# Editing an antibody Fv against a Lon proteolytic domain-containing protein

The target is a Lon proteolytic domain-containing protein from Gammaproteobacteria: MKKPVQEQMVVLGNMTLGGVVNPVEDLAGTLQMAMDSGGTKVLLPMASASDIPTVPAELFSRFQISFYSDPVDAVYKALGVQ

The starting Fv, numbered sequentially along each chain: VH: EVQLVESGGGLVQPGRSLRLSCTTSGFEFFEYTISWFRQAPGKGLEWVGFIRTIFYGSTAEYAAFVKGRFTISRDDSRSIAYLQMTSLKPEDTAVYYCSRSNLGSRYYDYWGQGTLVTVSS VL: DILMTQTPLSLSVTPGQPASISCKSSQSLLSKYGLTKLYWYLQKPGQSPQLLIYEASNRASGVPERFSGSGSGTDFTLKIRRVEAEDVGVYYCMQGRQDSLTFGQGTKVEIK

Computed backbone of the complex, before any changes:
């Protein structure tokens, strides 16, 4: 199934060879870059959840943040399908 | 579709307790702070309190007028937030609304229809 | 708590004419990250509040272009370029600079 990625969606994270999704390195810095680039929606790996309190809360003020657990989940959420 | 529905309002006598529910659907509840607001008849909007996501320890904050009488809680497994009100006073008479904001964004985009609480003898 | 003061408290407008509502805060709403934590809501008769403007000047999704917000620091303005019948209701400003959220008193907009 192919559908366009949601407008201004930024998907963060990378994956190991075993399919494990790593947390975002420097989450606050990466979000700042996304905001400066005009991003409004961000998909984060669940592995980054423990880093949320380390991010200045105001960096979240312009984003709609969603989480994904695995690459397939990320694809569905990026496409906006059920 | 994103929905928030408040329930549990009604007529209660001063000094009694009441629990309101904010039942949600159509979004990933655990990603959202839930705020309670109220509006006395013919009056303006007033913030009651909010409860943060699990990412911030599900901690709650309250307006000063609450003075320990209200407690906000959440059940992420059922996608419901609660407002437990005790020691109710006539000045607590209001329509109570719940609303969501993603994490701590202060962007309250969807609101419920409200539930009326009347505190009168 | 940050005190929010709206003026006027009531406004009668001829359809098609502009309307302007002022909101003043007792402290700056500018965060150290450069975001202005000021929000505008409309409550139409018999309805729940709806978000119009976030962070002083950004229209929320689905809000008509006739609505605009401006201001900085402690002084903020909501403008309606040409008021329509559907714009009647009570307008509130809210600050989100602190955890303790506070609203202005509201401005009732009516069609005369």
């Amino acid at each position: 199934m192919k559908k366009p990625v949601q407008e201004q969606m930024v998907v963060l994270g990378n994956m190991t060879l075993g399919g494990v999704v790593n947390p975002v390195e420097d989450l606050a810095g990466t979000l700042q870059m996304a905001m400066d680039s005009g991003g409004t929606k961000v998909l984060l790996p669940m592995a980054s959840a423990s880093d949320i309190p380390t991010v200045p809360a105001e960096l979240f003020s312009r984003f709609q943040i969603s989480f994904y657990s695995d690459p397939v989940d990320a694809v569905y959420k990026a496409l906006g399908v059920q | 579709e994103v929905q928030l529905v408040e329930s549990g309002g009604g007529l209660v006598q001063p000094g009694r307790s009441l629990r309101l529910s904010c039942t949600t659907s159509g979004f990933e509840f655990f990603e959202y702070t839930i705020s309670w607001f109220r509006q006395a008849p013919g009056k303006g909007l007033e913030w009651v309190g909010f409860i943060r996501t699990i990412f911030y320890g599900s901690t709650a904050e309250y307006a000063a007028f609450v003075k320990g009488r209200f407690t906000i809680s959440r059940d992420d497994s059922r996608s419901i937030a609660y407002l437990q009100m005790t020691s109710l006073k006539p000045e607590d008479t209001a329509v109570y609304y719940c609303s969501r904001s993603n994490l701590g964004s202060r962007y309250y985009d969807y609101w419920g229809q409200g539930t009326l609480v009347t505190v009168s003898s | 708590d940050i005190l929010m003061t709206q003026t006027p408290l009531s406004l009668s407008v001829t359809p098609g004419q502009p309307a302007s509502i002022s909101c003043k805060s007792s402290q700056s709403l500018l965060s150290k990250y450069g975001l202005t934590k000021l929000y505008w809501y409309l409550q139409k008769p018999g309805q729940s509040p709806q978000l119009l403007i976030y962070e002083a000047s950004n229209r929320a999704s689905g809000v008509p272009e006739r609505f605009s917000g401006s201001g900085s620091g402690t002084d903020f303005t909501l403008k309606i370029r040409r008021v329509e019948a559907e714009d009647v209701g009570v307008y509130y400003c809210m600050q989100g600079r602190q955890d303790s959220l506070t609203f202005g008193q509201g401005t009732k907009v009516e069609i005369k």

All structures and binding outcomes here are computational predictions, not measurements.

## Trial 1: VH E31S/F55Y

VH E31S/F55Y is strongly disfavored by the calculation relative to the starting design. In CDR-H1, VH Glu31 lies against target Ser66 and Phe67 and hydrogen-bonds to the Phe67 backbone. In CDR-H2, VH Phe55 covers a nonpolar patch formed by target Ala49, Ile52 and Phe67. The edits shorten one side chain and add a hydroxyl to the other, but the variant cannot be placed reliably, and this trial does not separate their effects.

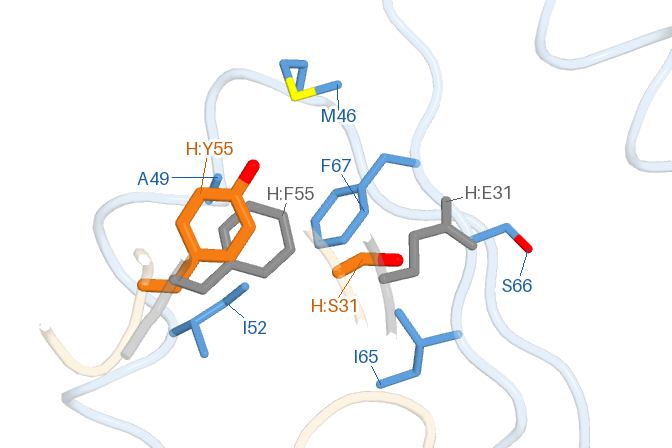
VH E31S/F55Y, with old side chains in gray, new ones in orange, and target residues including Ile52, Ser66 and Phe67 in blue. Dashes in these pictures mark polar contacts in a single prediction; the text goes by what most predictions agree on, which may be fewer bonds.

## Trial 2: VL R97L

VL R97L leaves predicted binding about the same, so the starting design remains the current lead. VL Arg97, in CDR-L3, forms a salt bridge with target Glu58, which leucine only grazes. That charge pair apparently contributes little.

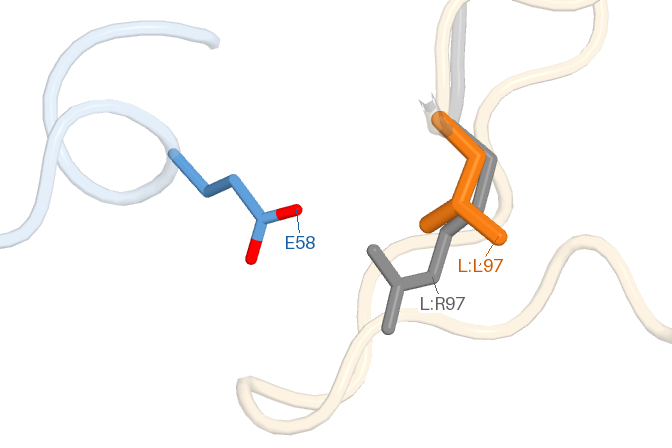
VL R97L beside target Glu58.

## Trial 3: VH G104A/VL S31D

The calculation favors VH G104A/VL S31D, and this becomes the current lead. VH Gly104 in CDR-H3 has no consistent partner, whereas alanine rests against Ala57 on a target helix. In CDR-L1, VL Asp31 still touches target Glu58 but lacks the serine's hydrogen bond. VL Tyr33 also gains contact with target Gln32, and VL Arg97 loses its salt bridge. The new methyl may help by filling space or steadying the loop, though neither edit is tested alone.

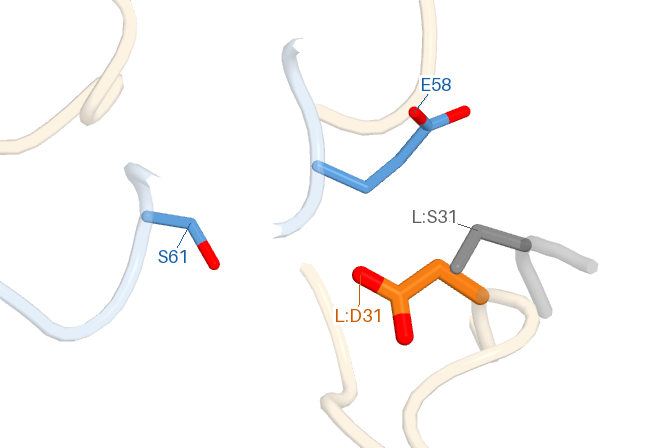
VL S31D with target Glu58 and Ser61.

## Trial 4: VH N102E

With VH N102E, the Fv is far less likely to bind, by the model. VH Asn102 in CDR-H3 sits along the target strand at Gln64 and Ile65 and hydrogen-bonds to the Ile65 backbone. The variant has no dependable pose. Glutamate is longer, charged and unable to donate a side-chain hydrogen bond, any of which could spoil a close fit to the strand.

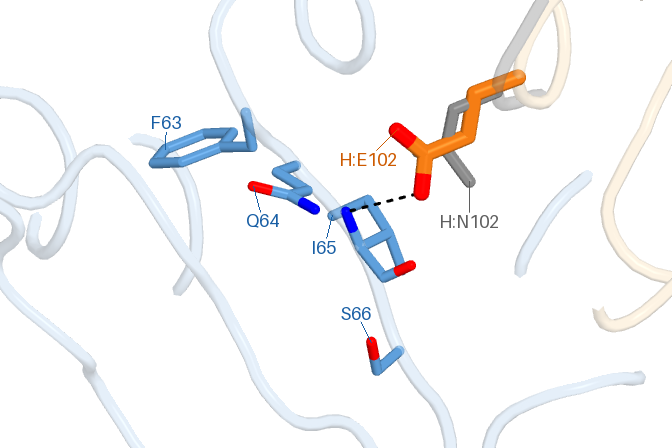
VH N102E along target Phe63 to Ser66.

## Trial 5: VH F55K/A104S

The calculation heavily disfavors VH F55K/A104S. Both original residues meet nonpolar surface: VH Phe55 at target Ala49, Ile52 and Phe67, and VH Ala104 at target Ala57. Burying a charge or a hydroxyl there would plausibly be costly, but the model finds no convincing arrangement to inspect, and either edit could be responsible.

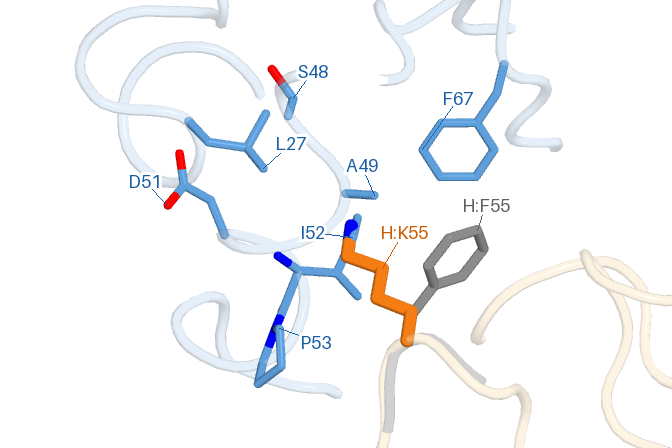
VH F55K, laid onto the earlier design's pose, near target Ala49, Ile52 and Phe67.

## Trial 6: VH F55H/VL D31Y

VH F55H/VL D31Y makes binding much less likely, by the model. Histidine keeps a ring at VH position 55, but a smaller, more polar one for the same hydrophobic patch. Tyrosine adds bulk where VL Asp31 meets target Glu58. With the variant's placement uncertain, both remain possible explanations.

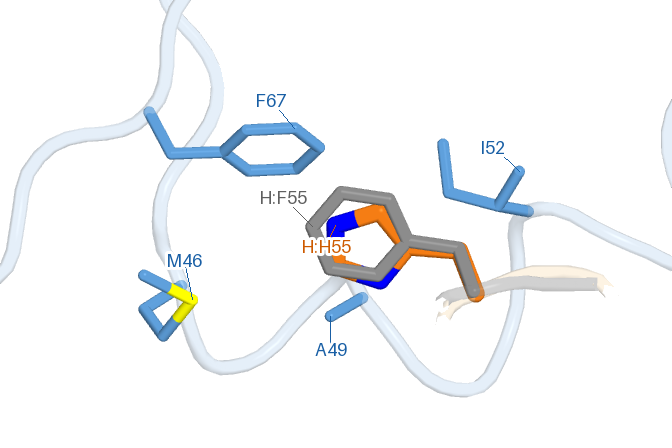
VH F55H, superimposed on the earlier design's pose, with target Met46, Ala49, Ile52 and Phe67.

## Trial 7: VL E55Q

VL E55Q is neither favored nor disfavored by the calculation and is not kept. VL Glu55 in CDR-L2 makes a salt bridge with target Arg62, while the neutral glutamine hydrogen-bonds to the backbone of target Ser61. Either the new bond compensates, or neither interaction matters much.

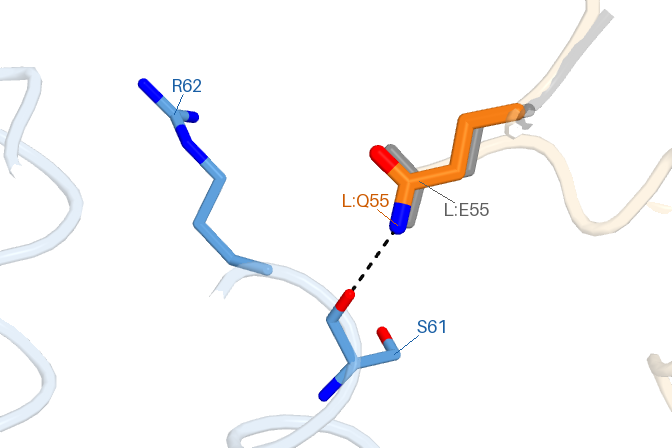
VL E55Q near target Ser61 and Arg62.

## Trial 8: VL E55S

With VL E55S, the model finds binding about as likely as before, and the current lead stays. The short serine gives up the bridge to target Arg62 without making any lasting contact in return. This suggests that the bridge is dispensable and needs no compensation.

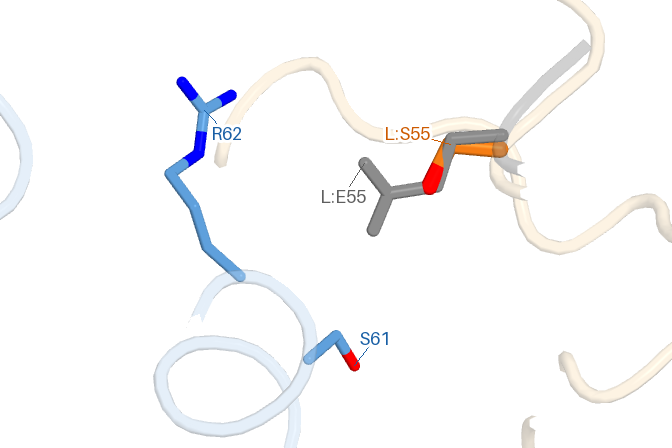
VL E55S with target Ser61 and Arg62.

## Trial 9: VH L103F

VH L103F is more likely to bind, by the model, and is carried forward. In CDR-H3, VH Leu103 touches target Phe60 and Ile65. Phenylalanine keeps these and extends to target Ile52 and Phe67, which VH Phe55 also contacts. Elsewhere, VH Phe55 picks up target Met46 and VL Tyr33 leaves target Gln32. The larger ring probably fills the hydrophobic surface between the target's helices and strand more completely, joining the CDR-H2 and CDR-H3 contacts into one cluster.

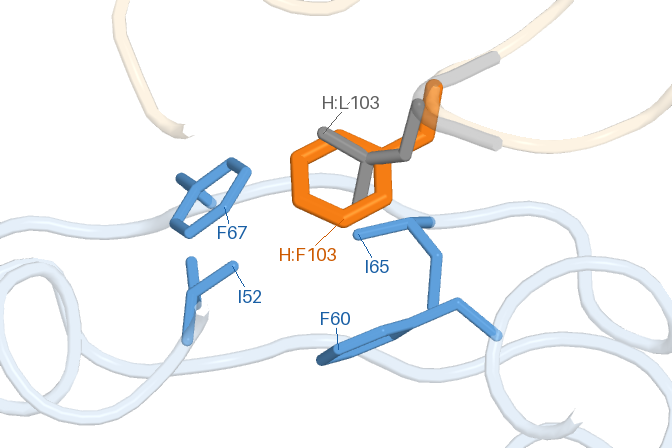
VH L103F among target Ile52, Phe60, Ile65 and Phe67.

## Trial 10: VH R106T/Y107K

VH R106T/Y107K is favored by the calculation, and both edits join the current lead. Neither arginine nor threonine at VH position 106 engages the target consistently. VH Tyr107 only brushes target Gln64, and lysine makes no persistent contact. The contacts do not explain the gain from this stretch of CDR-H3.

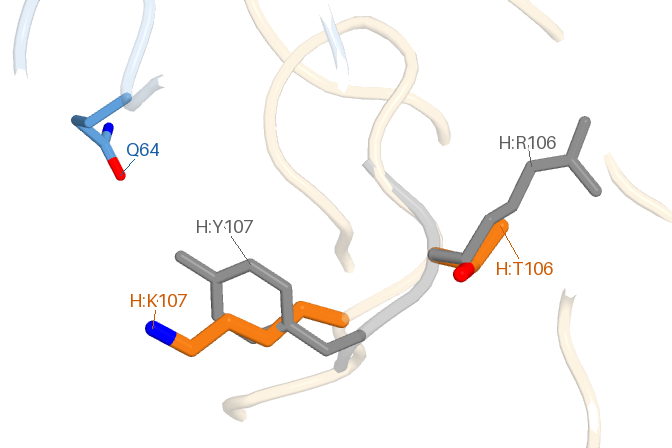
VH R106T/Y107K with target Gln64.

## Trial 11: VH E31I/VL L35R

The model makes VH E31I/VL L35R far less likely to bind than the current lead. VH Ile31 still touches target Phe67 but loses Ser66 and the backbone hydrogen bond. In CDR-L1, VL Arg35 keeps leucine's contact with target Arg62 and adds a hydrogen bond to the target Glu58 backbone.

VH Glu28 gains a salt bridge to target Lys77, but VH Phe55, Ala104 and Ser105 lose target Met46, Ala57 and Ser61, respectively. The new polar contacts seem a poor exchange, though the cost cannot be assigned to one edit.

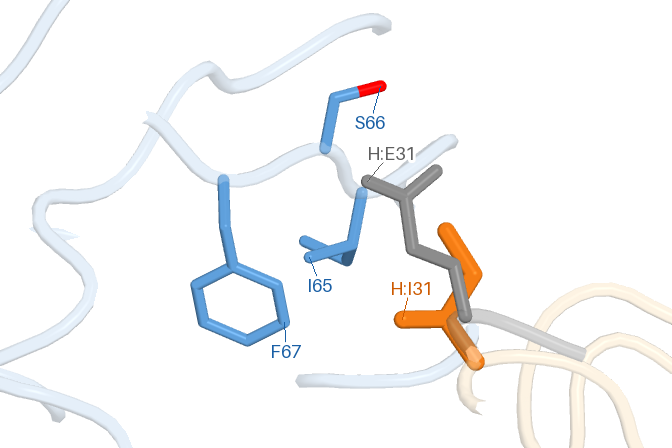
VH E31I beside target Ile65, Ser66 and Phe67.

## Trial 12: VL Y33R

VL Y33R is sharply disfavored by the calculation. VL Tyr33 in CDR-L1 lies against target Met35, Glu58 and Leu59, and its backbone hydrogen-bonds to target Arg62. Arginine retains most of this, reaches target Pro56 and hydrogen-bonds to Gln32, but loses Met35. VH Ala104 and Ser105 also part from target Ala57 and Ser61. The aromatic ring may suit the methionine and leucine better than a flexible cation does, and so help to seat CDR-H3.

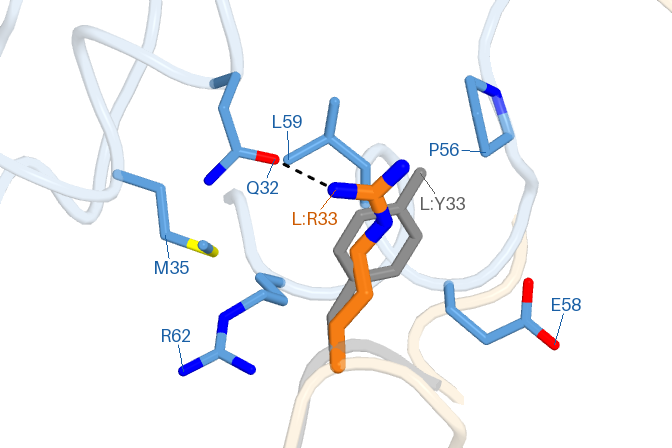
VL Y33R among target Gln32, Met35, Glu58 and Leu59.

## Trial 13: VL K32M/E55H

The calculation is essentially indifferent to VL K32M/E55H, and neither edit is kept. In CDR-L1, VL Lys32 skims target Pro56 and Glu58, while methionine settles against Glu58. VL His55 only just reaches target Ser61, as Glu55 does in the current lead. VH Ala104 trades its contact with target Ala57 for a hydrogen bond from its backbone to target Ser61. These look like minor exchanges.

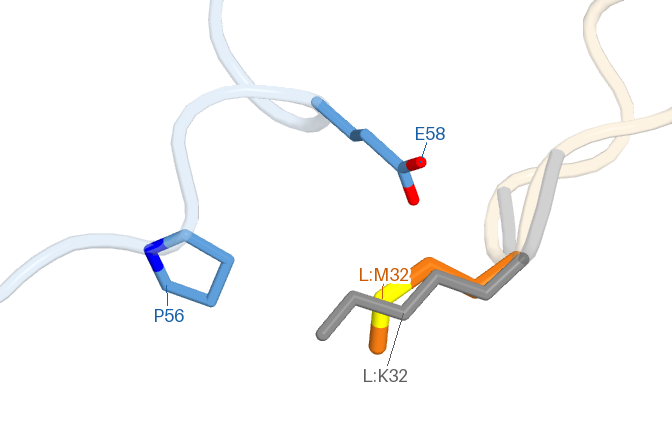
VL K32M near target Pro56 and Glu58.

## Trial 14: VH F55Y

On its own, VH F55Y is much less likely to bind, by the model. Tyrosine keeps target Ala49, Ile52 and Phe67 but loses Met46, and VH Ala104 and Ser105 come away from target Ala57 and Ser61. The only chemical difference is a hydroxyl, so this patch appears to tolerate polar groups poorly. That reading also fits the earlier paired edits that put tyrosine, lysine or histidine here.

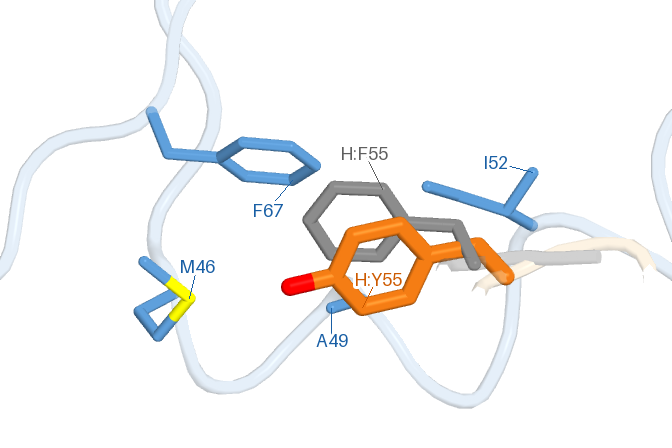
VH F55Y with target Met46, Ala49, Ile52 and Phe67.

## Trial 15: VH E31H/S105T

The calculation strongly disfavors VH E31H/S105T. VH His31 touches target Phe67 but lacks glutamate's backbone hydrogen bond and Ser66 contact. In CDR-H3, VH Thr105 meets target Ser61 as serine does. VH Tyr32 loses its hydrogen bond to target Gln64, VH Phe55 loses target Met46, and the bridge from VH Glu28 to target Lys77 appears again. Poorer hydrogen bonding along the strand is a plausible cause, although threonine may contribute.

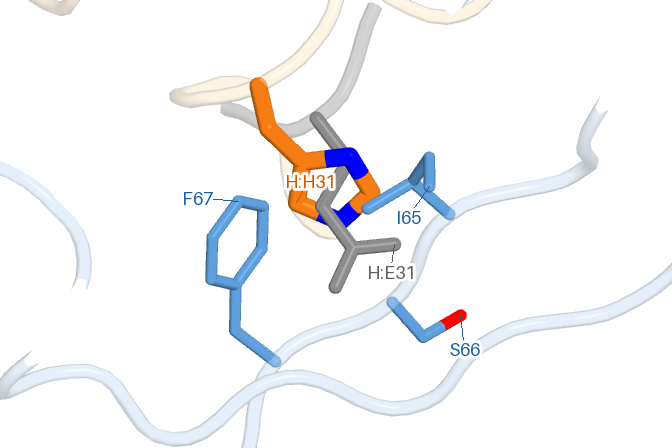
VH E31H alongside target Ile65, Ser66 and Phe67.

## Trial 16: VH Y56W/VL Y33R

Modelled binding is far less likely with VH Y56W/VL Y33R. In CDR-H2, VH Trp56 keeps tyrosine's contact with target Ile52 and adds Phe60. VL Arg33 again hydrogen-bonds to target Gln32, now losing both Met35 and Leu59. VH Phe55 and Ala104 lose target Met46 and Ala57. Since VL Y33R is already strongly disfavored alone, all we learn about tryptophan is that it does not rescue it.

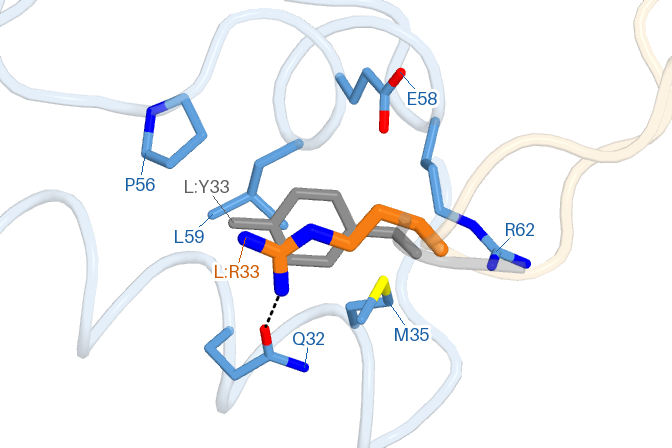
VL Y33R with target Gln32, Met35, Glu58, Leu59 and Arg62.

## Trial 17: VH Y56P/F103V

VH Y56P/F103V is disfavored by a wide margin in the calculation. The edits remove the VH Tyr56 ring from target Ile52 and the VH Phe103 ring from target Ile52, Phe60, Ile65 and Phe67. No reliable complex emerges. Valine is probably too short to span that surface, and proline may distort CDR-H2, but their effects are not separated.

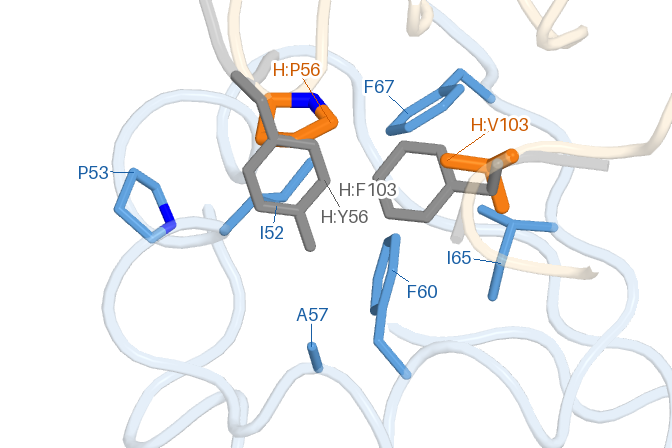
VH Y56P/F103V with target Ile52, Phe60, Ile65 and Phe67.

## The design with VH G104A/L103F/R106T/Y107K and VL S31D

The best design overall is the one reached in trial 10: VH: EVQLVESGGGLVQPGRSLRLSCTTSGFEFFEYTISWFRQAPGKGLEWVGFIRTIFYGSTAEYAAFVKGRFTISRDDSRSIAYLQMTSLKPEDTAVYYCSRSNFASTKYDYWGQGTLVTVSS VL: DILMTQTPLSLSVTPGQPASISCKSSQSLLDKYGLTKLYWYLQKPGQSPQLLIYEASNRASGVPERFSGSGSGTDFTLKIRRVEAEDVGVYYCMQGRQDSLTFGQGTKVEIK

The calculation favors it greatly over the starting Fv, with moderate confidence in the predicted interface.

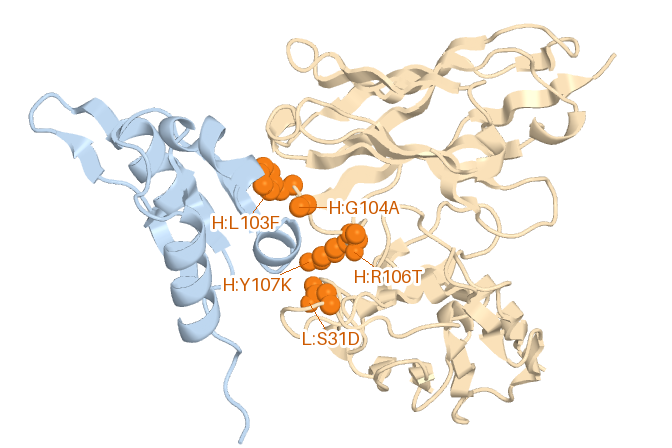
The whole final complex, with the target pale blue, the Fv pale orange, and side chains that differ from the start as orange spheres.

## What this target wants from a binder

The predictions favor nonpolar aromatic rings on the surface formed by target Met46, Ala49, Ile52, Phe60, Ile65 and Phe67. Single edits support phenylalanine over tyrosine at VH position 55 and over leucine at VH position 103, with VH Tyr56 lying alongside. Polar groups at VH position 55 and smaller side chains at VH position 103 are best avoided.

Along the target strand from Gln64 to Phe67, the model prefers the hydrogen-bonding set of VH Glu31, Tyr32 and Asn102. Glutamate is strongly disfavored at VH position 102, while the case for VH Glu31 rests on paired edits.

On the target's helical surface, the predictions favor tyrosine over arginine at VL position 33, against target Met35 and Leu59. Small VH Ala104 and Ser105 sit against target Ala57 and Ser61, though their individual worth is untested. VL Asp31, VH Thr106 and VH Lys107 are likewise supported only in combination.

Salt bridges to target Glu58 and Arg62 appear expendable. For predicted binding, the priority is to cover the hydrophobic surface while preserving the hydrogen bonds to the strand.